The target was a YecA family protein from Neisseriaceae.

Target sequence: MDSRKFTEASKRRLSELLDAKSEQGNTMRCDEVQGFMTALLSGPDKLTPLDWLPEVLGDESQFTAAERSEIERLVLAMAMETTAAMSDKKLPDLWLYENEDGGSDFYTWCNAYLYGLDIVPTDWFEAVDDEAFEELFYPIMALGGIYDEEENGAIRLQFTEGELAELESELPYALADIYRYWQAVINKPQTVRREGEKTGRNDPCPCGSGRKYKACCGKN

Starting minibinder sequence: MDLPRSREGYYKFLLEVEYRGRVYSIWTHADREGVVRFRVGDLEVEVDLERLIRSREPIRVDGEEVVVRSVEAVSVREMFRRSRERRRR

Predicted structure:
Amino acid sequence: MDSRKFTEASKRRLSELLDAKSEQGNTMRCDEVQGFMTALLSGPDKLTPLDWLPEVLGDESQFTAAERSEIERLVLAMAMETTAAMSDKKLPDLWLYENEDGGSDFYTWCNAYLYGLDIVPTDWFEAVDDEAFEELFYPIMALGGIYDEEENGAIRLQFTEGELAELESELPYALADIYRYWQAVINKPQTVRREGEKTGRNDPCPCGSGRKYKACCGKN
Amino acid sequence: MDLPRSREGYYKFLLEVEYRGRVYSIWTHADREGVVRFRVGDLEVEVDLERLIRSREPIRVDGEEVVVRSVEAVSVREMFRRSRERRRR
Repeated sequence: MDSRKFTEASKRRLSELLDAKSEQGNTMRCDEVQGFMTALLSGPDKLTPLDWLPEVLGDESQFTAAERSEIERLVLAMAMETTAAMSDKKLPDLWLYENEDGGSDFYTWCNAYLYGLDIVPTDWFEAVDDEAFEELFYPIMALGGIYDEEENGAIRLQFTEGELAELESELPYALADIYRYWQAVINKPQTVRREGEKTGRNDPCPCGSGRKYKACCGKN
Repeated sequence: MDLPRSREGYYKFLLEVEYRGRVYSIWTHADREGVVRFRVGDLEVEVDLERLIRSREPIRVDGEEVVVRSVEAVSVREMFRRSRERRRR
């Protein structure tokens, strides 16, 4: 297999290495790897295998050194193909497993994406601080079960089947929009900034209010 | 209003709610306006998250009294673990 190119055979091999172990432990399933890595690849942070491989593997002792190296190479190849596709303004081709009812498992995929947000060094919502950007995450959060309610272990669904189908159709567009939003932010020409805007976003505001800078004077 | 942030990892909240002498475990979220909406028994409750965090005073809804005994934020990591536990072998 060409280690620089990610093919359907590459996807099958990654599934073979991961899926059985994911059933019994913390190893990511192949679809979760895509959701997780899609988040990591969309934002402004430059990550290496040191940052994401431990999360993919979970308990590394379940893998031989050869298997760990092979998984790393496969995920790197996938990362290159995913980045290229998103840069070419294509809608992502989601790796969705089948639910027991025959539908696609968006829940697992979206939860892995949201987990990626916890792994990246940049706090996306704090760094952007834009409600329009946050709205892009609605399909991801809804399909990931964020809005579902539980009462004493009983899940109460918040969406009809029709609403879920609409959210599912929106998901690829939301993912593409999040990627493009970050690209626009990263590539935006910088205007001249006033003195004092170098205060850390989570630092106490220099005005003495006791609020974080980002929520006080940093909103300028 | 603070929505769960990715770096802090909180999207959902576990509430312990007392209503008519019974204690319920309720999983819920706050919207962007900071409003928490949940059902306990046959009662629909709407309340600001900030009030739940700062006060344990009873909430009155339609002549009923509800006490939120505790509020616990649920991390993204915990949500991810729960999603994996729900998958069948």

All structures and binding outcomes described here are computational predictions, and none was measured in an assay.

The first round put tryptophan in place of Phe13, a residue in the binder's first strand that had no consistent contact with the target. The substitution was expected to enhance affinity, and this design became the running best. Trp13 made no consistent contact either, but the binder shifted and its Arg86 gained a salt bridge to target Glu150, so the benefit was probably indirect.

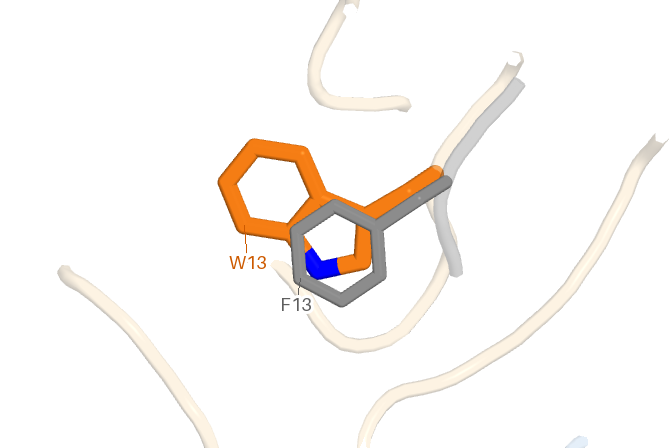
Tryptophan (orange) in place of Phe13 (gray), with no target residue, blue in these close-ups, near enough to be drawn. In every panel, a dashed line is a polar contact in that particular model; only those that persist from model to model count as bonds in the text.

Next came tyrosine in place of Arg84, in the binder's second helix. The arginine had hydrogen-bonded to the backbone of the target's Gly25, Asn26 and Thr27, rested against Asn26 and formed a salt bridge with Glu32. By the model, the variant was less likely to bind, and it was set aside. The binder docked differently, with Tyr84 against target Asp118. Tyrosine presumably could not replace a guanidinium group that served both a backbone loop and a carboxylate.

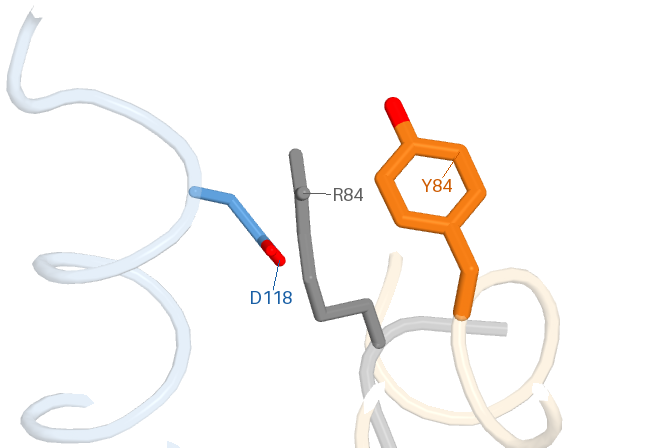
Tyrosine in place of Arg84 beside target Asp118, with the old binder overlaid on the new pose.

Round three tried lysine in place of Glu50, a first-helix residue with no regular partner on the target. Predicted affinity fell sharply, so Glu50 stayed. The model could no longer place the binder reliably. The charge reversal may have disturbed the binder itself, but no direct contact explained the loss.

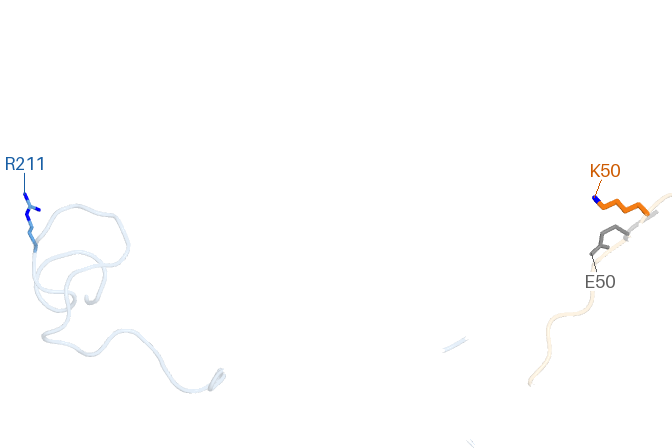
Lysine in place of Glu50, shown with target Arg211.

The fourth round put isoleucine in place of Arg77, which had reached from the second helix to form a salt bridge with target Glu55 and to lie against and hydrogen-bond with Tyr115. This was expected to reduce affinity greatly and was not kept. Again no dependable binding mode emerged. A short, branched hydrocarbon offers neither charge nor hydrogen-bond donors, which this site probably needed.

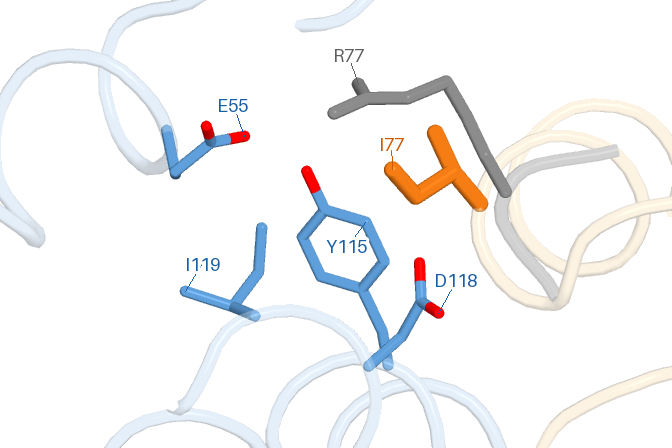
Isoleucine in place of Arg77, with target Glu55, Tyr115, Asp118 and Ile119.

Round five placed tyrosine at the neighboring position, in place of Val76, which had touched the target's Tyr115 and Asp118. The model made this design far more likely to bind, and it became the running best, carrying both Trp13 and Tyr76. In a shifted pose, Tyr76 lay against target Leu114, Leu117, Asp118 and Ile146, and its backbone hydrogen-bonded to Asp118. The binder also gained hydrogen bonds from His29 to target Glu149 and from the Arg77 backbone to Asp118, while its Arg86 let go of Glu150 and Ile155. The larger ring likely covered a hydrophobic patch beyond valine's reach.

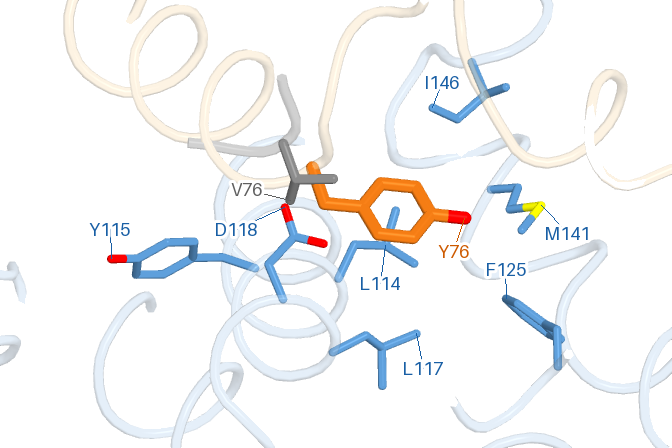
Tyrosine in place of Val76, with target residues including Leu114, Tyr115, Leu117, Asp118 and Ile146.

In the sixth round tyrosine went in place of Val40, a third-strand residue that only grazed target Glu151. A large drop in affinity was expected, and valine was retained. Tyr40 found no lasting partner, the binder's Ile26 and Gly41 lost their contacts with Glu151, and its His29 lost the hydrogen bond to Glu149. The added bulk probably upset the fit of the binder's sheet against this target strand.

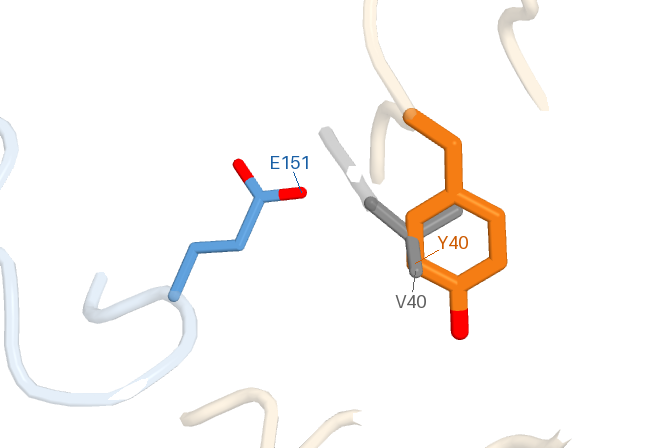
Tyrosine in place of Val40, near target Glu151.

Round seven tested leucine in place of Tyr76, the residue lying against target Leu114, Leu117, Asp118 and Ile146. The result was much less likely to bind than the running best, by the model. The binder shifted, with Leu76 now touching target Glu134, Tyr138 and Met141 and bonding to Glu134 through its backbone, while binder Tyr10, Lys12 and Thr28 lost interactions. Hydrophobicity alone was apparently not enough to hold the helix in position.

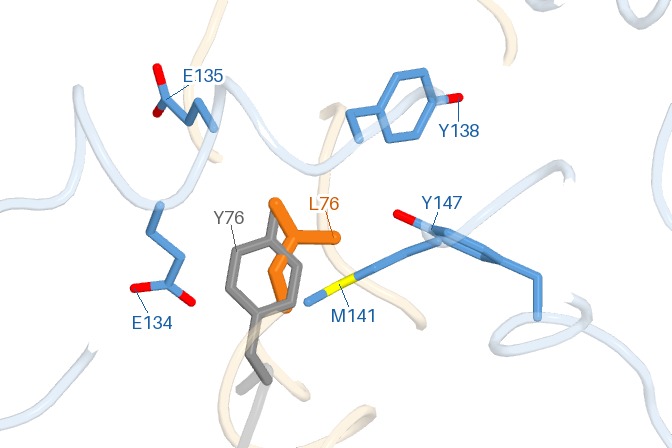
Leucine in place of Tyr76, with target residues including Glu134, Tyr138 and Met141 and the old binder overlaid on the new pose.

Glutamine was then tried in place of Tyr76, at the same largely hydrophobic patch. It too was expected to reduce affinity greatly, and tyrosine stayed. The binder took up a different pose, in which Gln76 touched target Tyr138 and hydrogen-bonded to the Glu134 backbone. Since valine, leucine and glutamine all fell well short, the site seemed to favor a broad aromatic side chain.

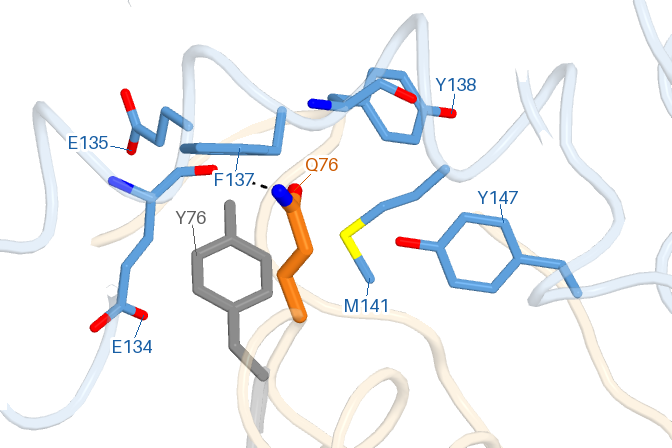
Glutamine in place of Tyr76, with target residues including Glu134 and Tyr138 and the old binder overlaid on the new pose.

The ninth round put arginine in place of Ser25, in the second strand, whose backbone hydrogen-bonded to target Asn152. The model judged the variant less likely to bind, and it was dropped. Arg25 kept the same backbone bonds, so the contacts did not account for the decline.

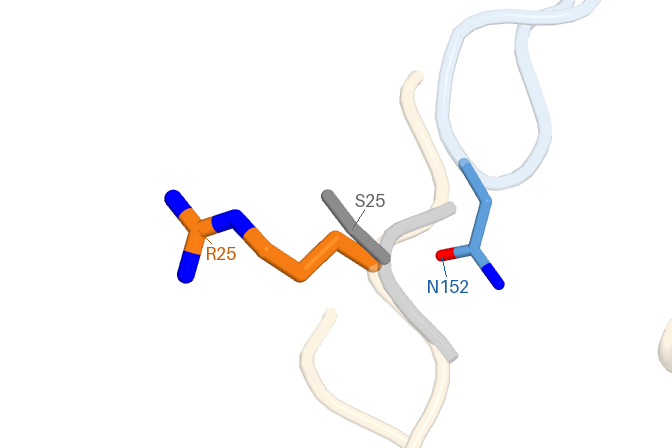
Arginine in place of Ser25 beside target Asn152, with the old binder overlaid on the new pose.

Round ten tried glutamine in place of Ser25, again opposite target Asn152. Expected affinity was essentially unchanged, and the running best kept its serine. The backbone pairing persisted, and binder Arg32 picked up a contact with target Glu131. Such tolerance was plausible for a residue that bound through its main chain, although that alone did not explain why arginine had fared worse.

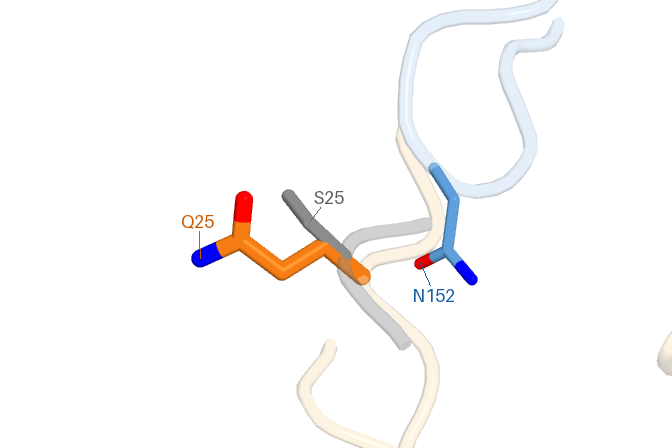
Glutamine in place of Ser25, beside target Asn152.

The eleventh round introduced histidine in place of Arg82, a second-helix residue salt-bridged to target Glu150. By the model, binding was about as likely as before, and the substitution was not adopted. His82 touched and hydrogen-bonded to Glu150, perhaps standing in for the ion pair. Other changes may have balanced out, among them a salt bridge gained by binder Arg77 and a backbone bond lost by Tyr76, both with target Asp118.

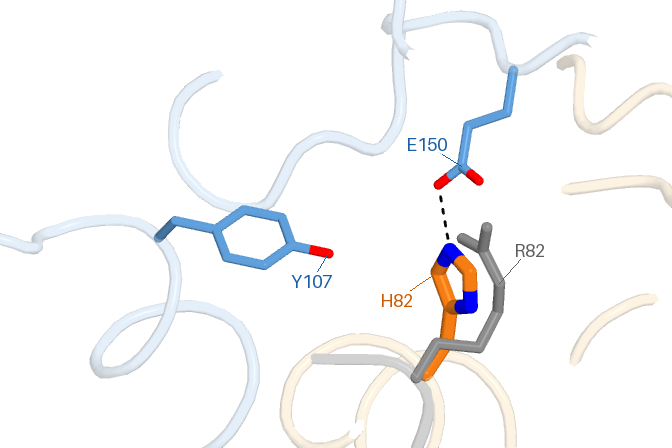
Histidine in place of Arg82, with target Tyr107 and Glu150.

Round twelve returned to the residue paired with target Asn152, putting asparagine in place of Ser25. This was expected to reduce affinity, so serine remained. The backbone bonds survived, but binder His29 lost its hydrogen bond to target Glu149, while Arg32 and Arg88 gained contacts with target Glu131 and Glu23, respectively. The lost bond may have mattered, but side-chain size could not explain the series, since the longer glutamine had been tolerated.

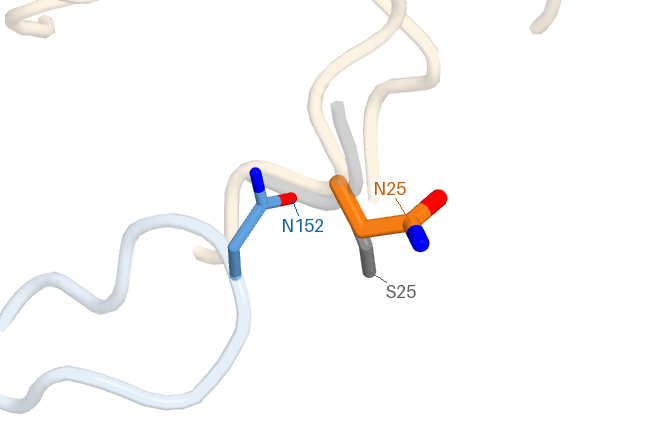
Asparagine in place of Ser25, beside target Asn152.

In round thirteen histidine went in place of Val40, which had just brushed target Glu151. The design was far less likely to bind, by the model, and was discarded. His40 did touch and hydrogen-bond to Glu151, yet the binder lost the same Ile26, His29 and Gly41 interactions as with tyrosine. Both rings seemed to cost the neighbors more than a direct contact could repay.

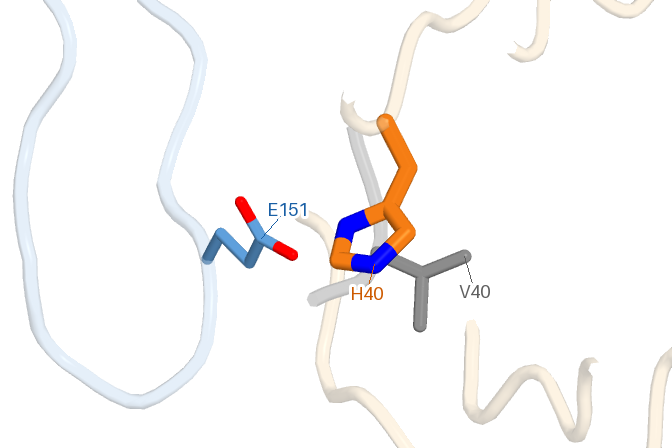
Histidine in place of Val40, near target Glu151.

The fourteenth round put leucine in place of Arg86, in the second helix, where the arginine leaned on and hydrogen-bonded to target Tyr107. Predicted affinity held roughly level, leaving the running best as it was. Leu86 kept the packing without the hydrogen bond, suggesting that nonpolar contact sufficed here. Binder Arg39 and Arg88 also gained contacts, while Tyr10 parted from target Phe125.

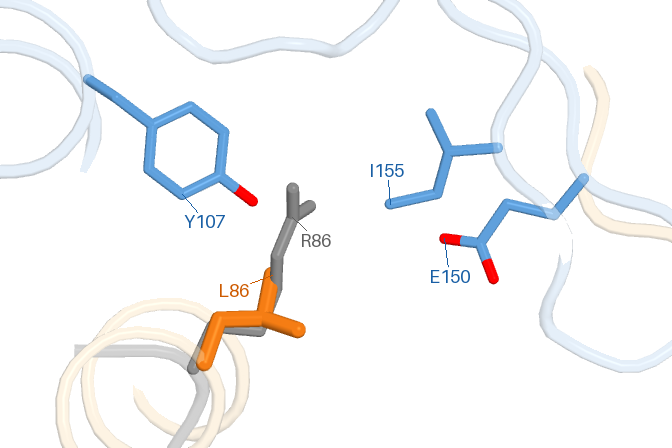
Leucine in place of Arg86, with target Tyr107, Glu150 and Ile155.

Round fifteen tried arginine in place of His29, a loop residue that sat against target Tyr147 and hydrogen-bonded to Glu149. The substitution was expected to reduce affinity severely and was not carried forward. Arg29 still touched Tyr147 but made no bond to Glu149, despite its complementary charge. Binder Thr28 also lost Glu149, and Ile26 and Gly41 lost Glu151, so the longer side chain probably disturbed the fit along this strand.

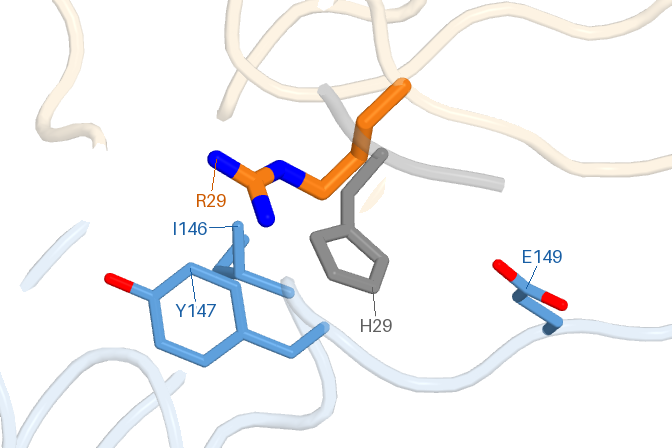
Arginine in place of His29, with target Ile146, Tyr147 and Glu149.

The sixteenth round put tyrosine in place of Arg37, a third-strand residue in marginal contact with target Glu149. The model rated it less likely to bind, and arginine was kept. Tyr37 was similarly peripheral, but the hydrogen bonds from binder His29 to Glu149 and from the Tyr76 backbone to Asp118 disappeared, pointing to an indirect effect.

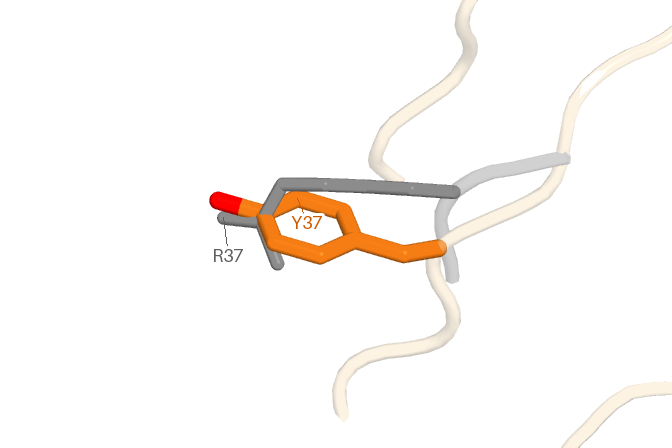
Tyrosine in place of Arg37, with no target residue near enough to be drawn.

The best design overall was that of round five, with tryptophan in place of Phe13 and tyrosine in place of Val76. Its interface was modelled with confidence, and it was predicted to be far more likely to bind than the starting design.

Final sequence: MDLPRSREGYYKWLLEVEYRGRVYSIWTHADREGVVRFRVGDLEVEVDLERLIRSREPIRVDGEEVVVRSVEAVSYREMFRRSRERRRR

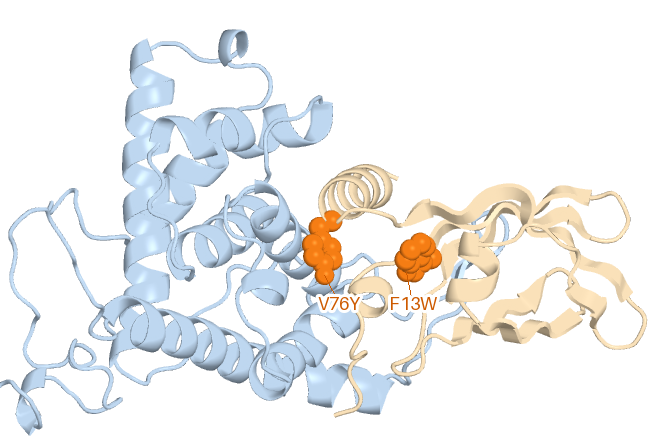
The final complex, with the target pale blue, the binder pale orange and the substituted side chains, Trp13 and Tyr76, as orange spheres.

Against this target, the predictions favored a binder helix with a large aromatic at position 76, covering target Leu114, Leu117 and Ile146. They also favored arginine at 77, beside target Tyr115, and at 84, beside Asn26 and Glu32. Binder Phe80 lay on the same face but was never varied, while positions 82 and 86 accepted histidine and leucine, respectively. Away from direct contact, tryptophan was preferred to phenylalanine at 13, and glutamate to lysine at 50.

The predictions also favored an undisturbed pairing of the binder's second strand with target Glu149 to Asn152, supported by serine or glutamine at 25, histidine at 29, arginine at 37 and a compact valine at 40. They argued against rings at 40, arginine at 29, smaller nonaromatic residues at 76, and trading the arginines at 77 and 84 for the uncharged side chains tried.